Shaping a nanobody against a Streptomycetaceae serine protease inhibitor

An acidic protein surface poses a chemical problem: its carboxylates are well hydrated, and a binder that covers them must offer something in place of water. The site on this serine protease inhibitor from Streptomycetaceae had acidic loops around Asp8 and Asp47, nonpolar patches at Leu9, Val48 and Trp60, and a polar stretch from Gln70 to Arg73. A 119-residue nanobody had to accommodate them all. Every structure and binding effect described here was computed, and none was measured.

The target sequence was: MTDDDDFDLASLRSWPHLVGVDVDEARAVIEAEDPDLHVGPVPTDHDVTCDFWPDRVWLWFDPDTRLVSQTPRVG

The starting nanobody was: QVQLAETGGGLVQPGGARTLSCAASESISSFIEMGWYRQAPGKPRELVAEITRGGSTLYGDSLKGRFTISRDNAANTVNLQMNNLAPEDTALYYCNALSPSGGTLSLYWGQGTQVTVSS

The predicted pose of the binder on its target:
Amino acid sequence: MTDDDDFDLASLRSWPHLVGVDVDEARAVIEAEDPDLHVGPVPTDHDVTCDFWPDRVWLWFDPDTRLVSQTPRVG
Amino acid sequence: QVQLAETGGGLVQPGGARTLSCAASESISSFIEMGWYRQAPGKPRELVAEITRGGSTLYGDSLKGRFTISRDNAANTVNLQMNNLAPEDTALYYCNALSPSGGTLSLYWGQGTQVTVSS
């Protein structure tokens, strides 16, 4: 449908208001909103696979504070 | 390893304006997105702005309208224009970048630059 060569991450669902929220609480919010999503918490000093899944949300968090550090987004 | 360096912080009067810049050790065109976040003392970090490789932007809910993120490919920087600053904008401002490399995706952060809005 769209031009896939210029895939735009900003068009995917995101949760910018969850930055700074406890990672377990943020996970619960996302899962309550859409139970079909696979939420994967990721400490900010780790890497993830460089691929795309339409039902996955990487949930980056600071391992010391356990607060979400990056805007969560589908992908 | 990608390194990010923020500049442009300092003291500013209420109602003033300031531009922050984030210089990268690699071409910014290689990142899938870059962003600005801020953290005031005693508060959690919050999104200020982000910009994708394709040029689309997203702003924090309470900051929309006063702040503008942009890329400057010639300078190899991502910039944050801040207008009509108020004491509640006092914070340490961080740049980040999401970088693909070798089949993995890594998140890099700068050290931050302090913006202080005097009342």

Residues are numbered sequentially along each chain, without an antibody numbering scheme. Initially, the binder's CDR2 loop lay against target Asp8 and Leu9, its CDR3 formed backbone hydrogen bonds with target Val48 and Cys50, and its framework Tyr37 met target Val19, Gln70 and Thr71. A script chose the replacements, making each mutant from the running best.

Adding T52Y/L105M to the starting binder was predicted to tighten binding. In CDR2, Thr52 had hydrogen-bonded to target Asp8. Tyr52 gave up that bond, stayed against Leu9 and Ala10, and reached Arg73 with a new one. In CDR3, Met105 preserved the leucine's backbone bond to target Val48 and its contacts with Val48 and Cys50. The binder's framework also gained contacts with target Val19 and Pro16. Neither replacement could be credited alone, and both were carried forward.

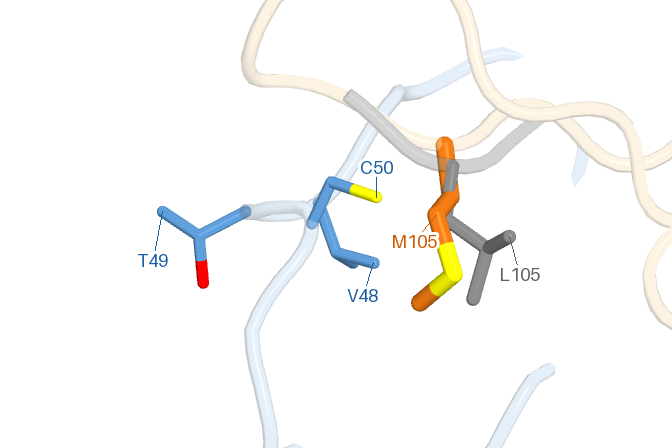
L105M beside target Val48, Thr49 and Cys50, with the old side chain in gray, the new one in orange and target residues in blue. Here and below, any dashes link polar atoms that lie close in one sampled model; a bond that most other predictions lack is treated as absent in the text.

Versus the running best, the E33Y/L58F mutant was expected to be the weaker binder. Tyr33 in CDR1 kept the glutamate's hydrogen bond to target Gln70. In CDR2, Phe58 settled against target Pro16, which the leucine had only grazed, while binder Leu47 lost its contact there. The ring may merely have displaced a neighbor, and losing the charge of Glu33 may also have mattered.

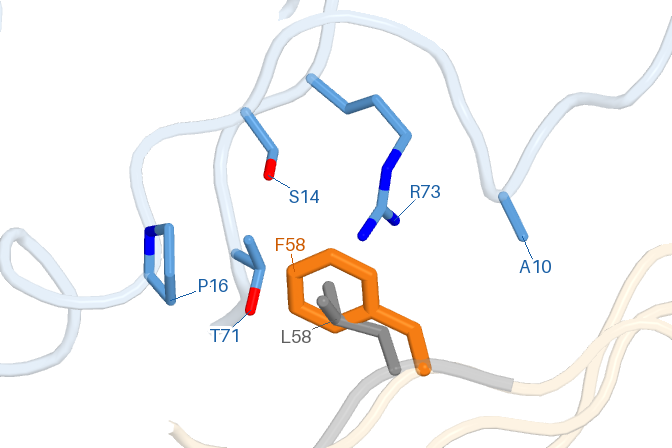
L58F among target Ala10, Ser14, Pro16, Thr71 and Arg73.

Swapping in G103Q/S106R gave a stronger binder in the prediction. Gln103 retained the glycine's backbone bond to target Cys50. Ser106 had offered target Asp47 a hydrogen bond, whereas Arg106 lay along it, formed a salt bridge and bonded to the backbone of Asp45. A long cation suited this acidic loop and was the likelier source of the gain, although it was not tested separately. Both CDR3 replacements entered the running best.

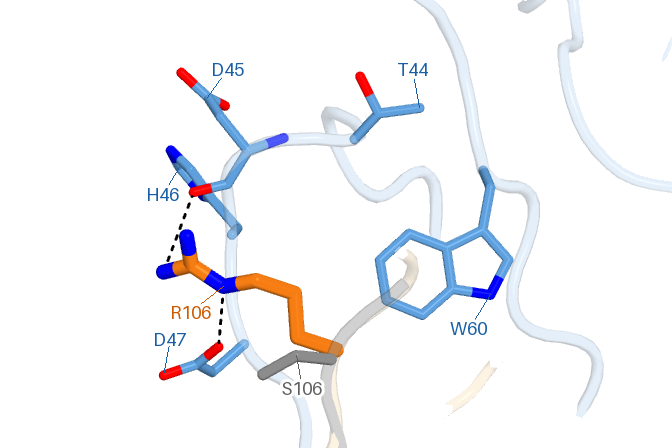
S106R at target Thr44, Asp45, His46, Asp47 and Trp60.

Adding N96M/L107R was predicted to weaken binding greatly, and the complex could not be modelled reliably. In CDR3, Asn96 had hydrogen-bonded to target Gln70, while Leu107 had rested against Trp60 and Gln70. Removing a polar partner and putting a charge into a largely nonpolar contact were both plausible causes.

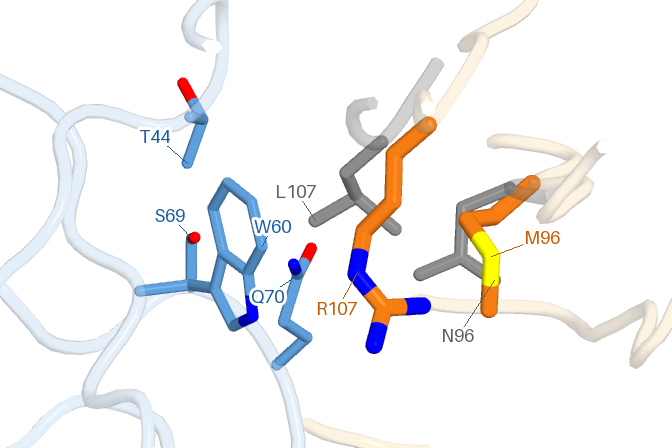
N96M/L107R with target Thr44, Trp60, Ser69 and Gln70.

Versus the running best, the N96D mutant was computed to bind about equally well and was not kept. Aspartate, similar in shape to asparagine, maintained the hydrogen bond to target Gln70. Binder Tyr37 and Glu50 lost their bonds to Gln70, and Glu33 its salt bridge to target Arg73, which suggested that this polar network could rearrange at little cost.

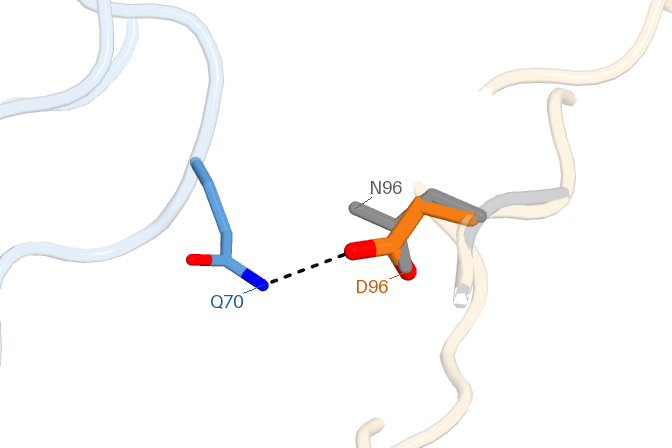
N96D facing target Gln70.

Swapping in P100D/Q103K left a weaker predicted binder. Asp100 in CDR3 moved against target Cys50, which the proline had scarcely reached, and Lys103 kept the backbone bond to that residue. Binder Tyr37, Glu50 and Asn96 all lost hydrogen bonds to target Gln70. Removing the rigid proline may have loosened the loop, but the local contacts did not explain the decline.

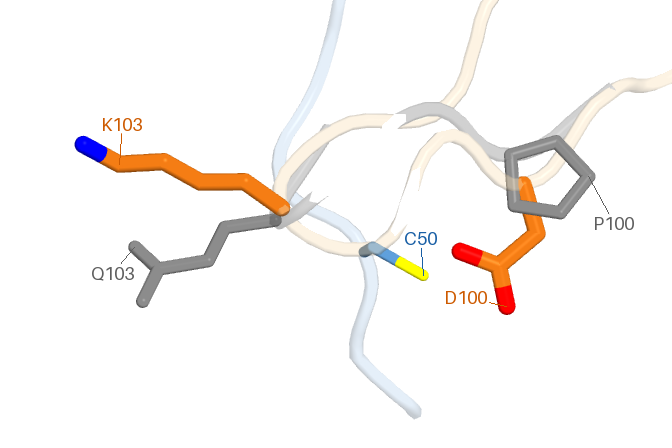
P100D/Q103K near target Cys50.

Adding S56T alone was expected to make binding weaker. Ser56 in CDR2 had hydrogen-bonded to target Asp8, whereas Thr56 made no persistent contact with the target. Since threonine also has a hydroxyl, its extra methyl group presumably hindered the geometry that the bond required.

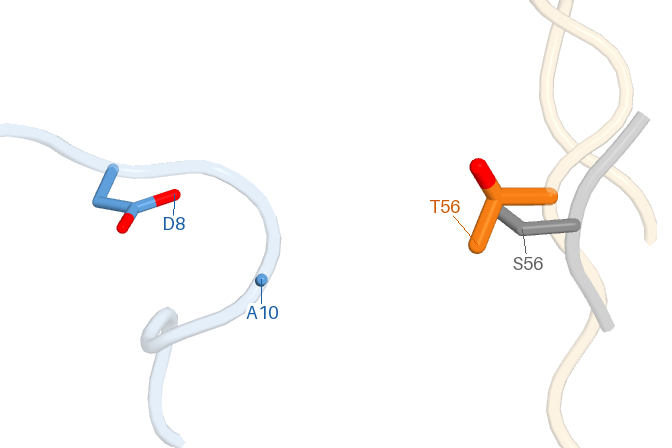
S56T beside target Asp8 and Ala10.

Versus the running best, the Y52R mutant was predicted to bind less tightly. Arg52 still touched target Leu9 but lost the tyrosine's contact with Ala10, and it formed no salt bridge with the nearby aspartates. Binder Ser56 gained contacts with target Asp8 and Leu9, while others with Pro16 and Gln70 disappeared. A charge was apparently ill suited to this nonpolar spot within an acidic segment.

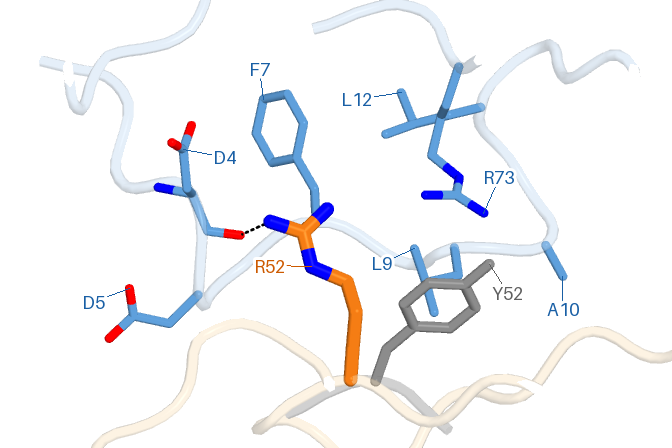
Y52R among target Asp4, Asp5, Phe7, Leu9, Ala10 and Arg73.

Swapping in E50Y/Y52W lowered the predicted affinity. Tyr50 in CDR2 kept a hydrogen bond to target Gln70 and touched Leu9, but could not reproduce the glutamate's salt bridge with Arg73. Trp52 stayed against target Leu9 and exchanged Ala10 for Phe7. The added aromatic surface may not have repaid the lost ion pair, or the rings may have crowded each other.

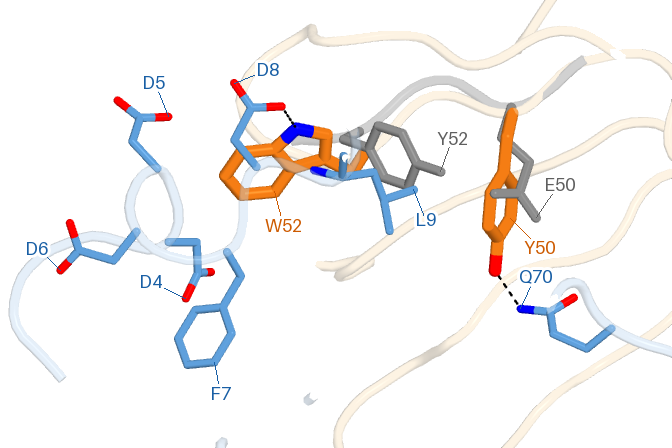
E50Y/Y52W with target Phe7, Asp8, Leu9 and Gln70.

Adding R53S/R106I was computed to make binding much weaker. Position 53 in CDR2 had no lasting target contact as either arginine or serine. Ile106 only brushed target Asp47, forfeiting the salt bridge and the bond to the Asp45 backbone, and binder Tyr37 and Glu50 lost their bonds to Gln70. The change at 106 was the more obvious liability, although both replacements removed positive charge from a binder facing an acidic target.

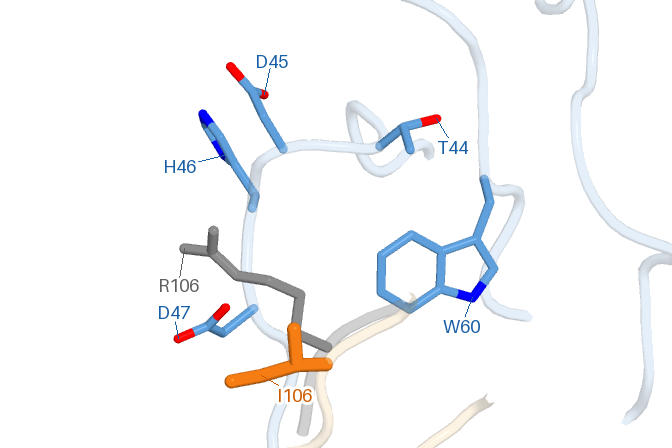
R106I at target Thr44, Asp45, His46, Asp47 and Trp60.

Versus the running best, the R106L/L107R mutant was predicted to be a far weaker binder, with no dependable placement on the target. The exchange took the cation away from target Asp47 and put it where leucine had met Trp60 and Gln70. Net charge was unchanged, so the position of the charge appeared to matter. Arg107 had now featured in both mutants that could not be placed, though never alone.

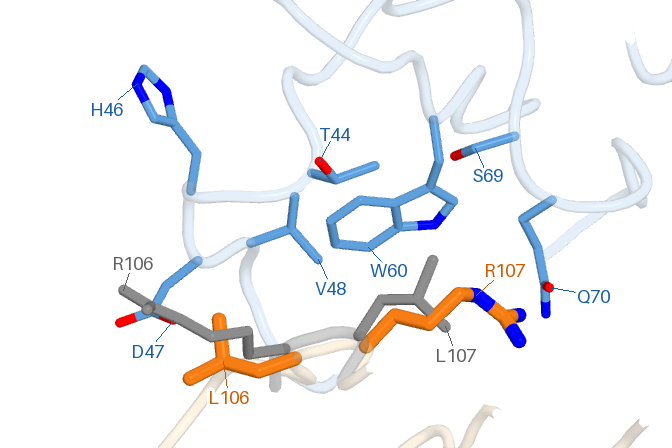
R106L/L107R laid onto the earlier design's pose, near target Asp47, Val48, Trp60 and Gln70.

Swapping in L58V/N96D left an equally good binder, as far as the prediction could distinguish. Val58 touched target Ala10 in place of the leucine's glancing contacts around Pro16, and Asp96 again held Gln70. Binder Trp109 gained contact with target Gln70, while Glu33, Tyr37 and Leu47 each lost an interaction. A smaller aliphatic residue seemed acceptable at 58, but the running best stayed unchanged.

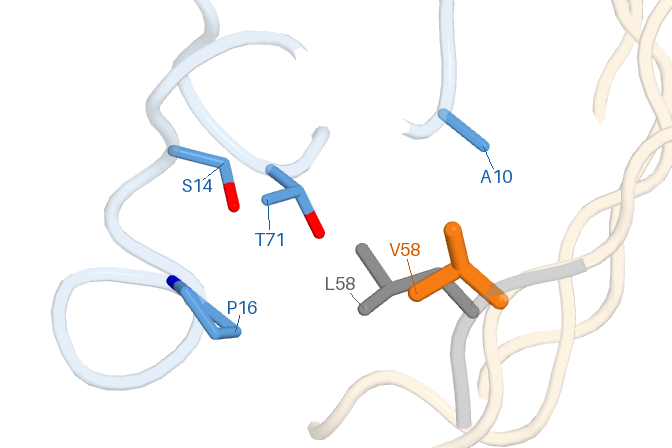
L58V near target Ala10, Ser14, Pro16 and Thr71.

Adding E33R was expected to weaken binding severely. Glu33 had formed a salt bridge with target Arg73 and a hydrogen bond to Gln70. Arg33 kept the hydrogen bond but brought a positive charge close to Arg73, and binder Tyr37, Glu50 and Asn96 all let go of Gln70. Repulsion was the likely cause: even an acidic target can have a locally positive patch.

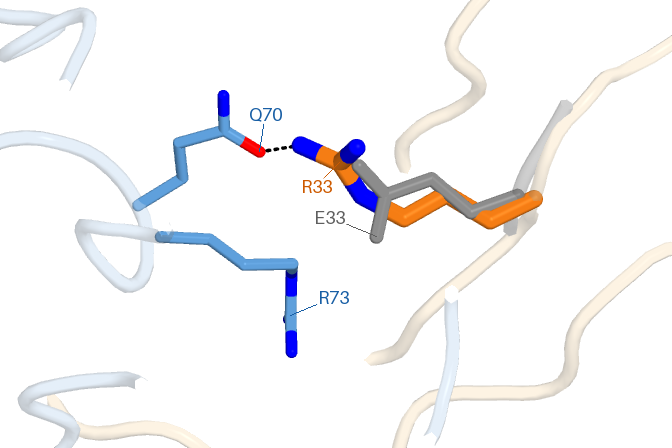
E33R facing target Gln70 and Arg73.

Versus the running best, the Y52T mutant was the stronger binder in the model and took its place. The restored threonine lay against target Phe7 and Leu9 instead of Leu9 and Ala10. Binder Ser56 gained a bond to the Leu9 backbone and Leu58 reached its side chain, although Glu50 lost its bond to target Gln70. The smaller residue probably let CDR2 sit closer. In hindsight, Met105 may have supplied the earlier T52Y/L105M gain, but CDR3 had changed since then.

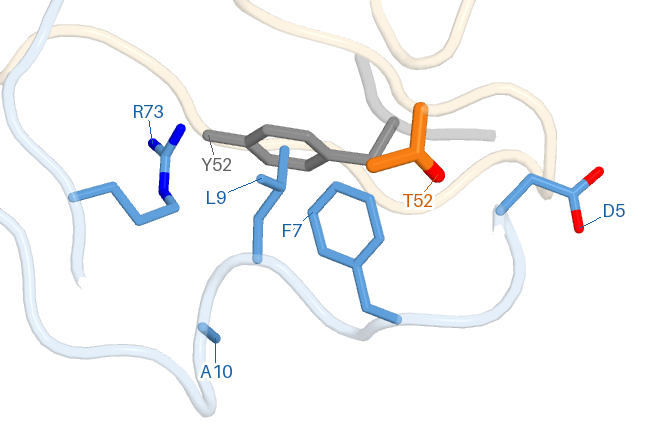
Y52T among target Asp5, Phe7, Leu9, Ala10 and Arg73.

Swapping in S56E left a much weaker predicted binder. Ser56 had hydrogen-bonded to both target Asp8 and the Leu9 backbone. Glu56 lost these bonds and pressed its carboxylate close to that of Asp8, so a hydrogen-bond donor had given way to a larger and presumably repulsive group.

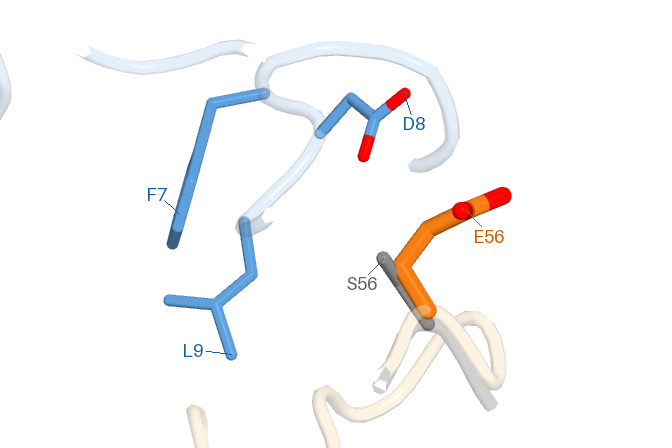
S56E beside target Phe7, Asp8 and Leu9.

Adding R53K/S56D was also predicted to make binding weaker. Lys53, like the arginine before it, held no stable target contact. Asp56 lost the serine's hydrogen bonds and placed a negative charge near target Asp8. Together with the threonine and glutamate results, this suggested that position 56 needed a small, unbranched donor.

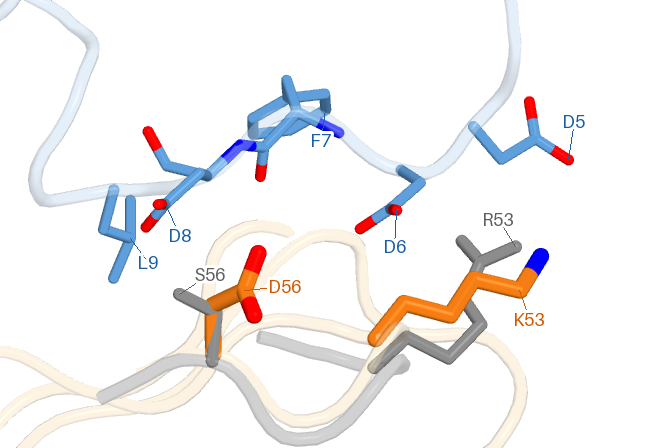
R53K/S56D along target Asp5, Asp6, Phe7, Asp8 and Leu9.

Versus the running best, the L58F/R106Y mutant was expected to bind far more weakly, and no trustworthy arrangement of the complex emerged. Leu58 had been resting against target Leu9, where a ring may have been too bulky, and Tyr106 lacked the charge that had paired with Asp47. Both positions had been changed in earlier unfavorable pairs, so the blame could not be divided.

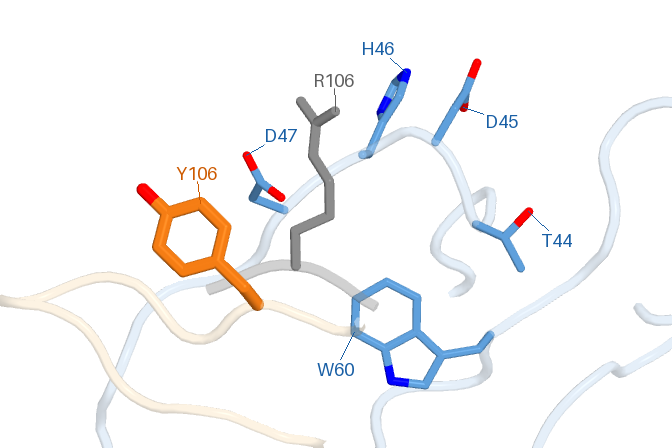
R106Y at target Thr44, Asp45, His46, Asp47 and Trp60.

Swapping in T104Y/L107Y gave a stronger predicted binder, and both CDR3 replacements were kept. Tyr104 extended the threonine's contacts with target Asp47 and Val48 to Thr49. Tyr107 took over the leucine's place against target Trp60 and Gln70, where a neutral ring could plausibly cover more surface. Binder Glu50, Arg106 and Trp109 gained interactions with target Thr71, Asp45 and Thr44, respectively. These changes apparently outweighed the loss of Glu33's links to Gln70 and Arg73 and of Tyr37's bond to Gln70, although neither tyrosine was tested alone.

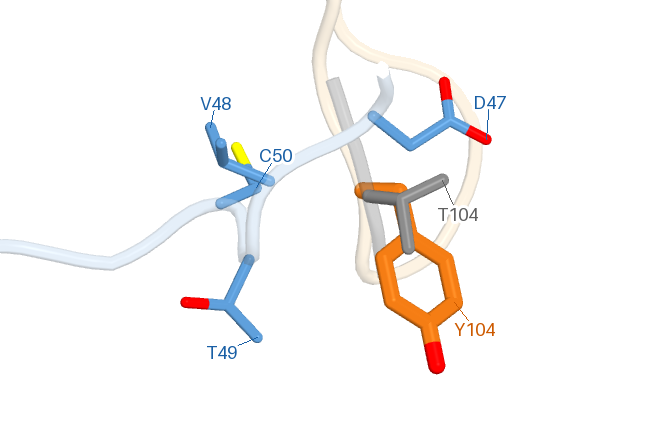
T104Y along target Asp47, Val48, Thr49 and Cys50.

This mutant was the best overall, with a confidently modelled interface and far better predicted binding than the start. It carried G103Q/T104Y/L105M/S106R/L107Y, all in CDR3, with position 52 back at threonine.

Its sequence was: QVQLAETGGGLVQPGGARTLSCAASESISSFIEMGWYRQAPGKPRELVAEITRGGSTLYGDSLKGRFTISRDNAANTVNLQMNNLAPEDTALYYCNALSPSGQYMRYYWGQGTQVTVSS

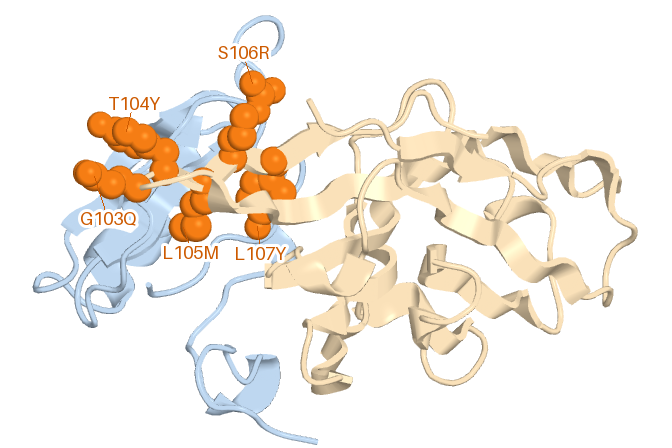
The whole final complex, with the target in pale blue, the binder in pale orange and side chains that differ from the start as orange spheres.

The predictions favored a CDR3 that paired its backbone at 103 and 105 with target Cys50 and Val48, with methionine at 105 covering both. They favored arginine at 106 beside the acidic loop, although its salt bridge to Asp47 did not persist in the final model, and tyrosines at 104 and 107 against target Thr49 and Trp60. In CDR2 they favored compact residues: Thr52 against target Phe7 and Leu9, Ser56 bonding to Asp8, and an aliphatic side chain at 58. Binder Arg53 also paired with target Asp5 in the final model. Around target Gln70 to Arg73, the preferred design kept Glu50 as the partner of Arg73, with framework Tyr37 and Trp109 alongside, and position 96 tolerated asparagine or aspartate.

The clearest things to avoid, by these predictions, were a positive charge at 33 or 52 and an acidic or branched residue at 56. Evidence from paired replacements also argued against hydrophobic residues at 106, arginine at 107, phenylalanine at 58 and the loss of Glu50. Throughout, the models favored matching each charge to its immediate neighbors on the target.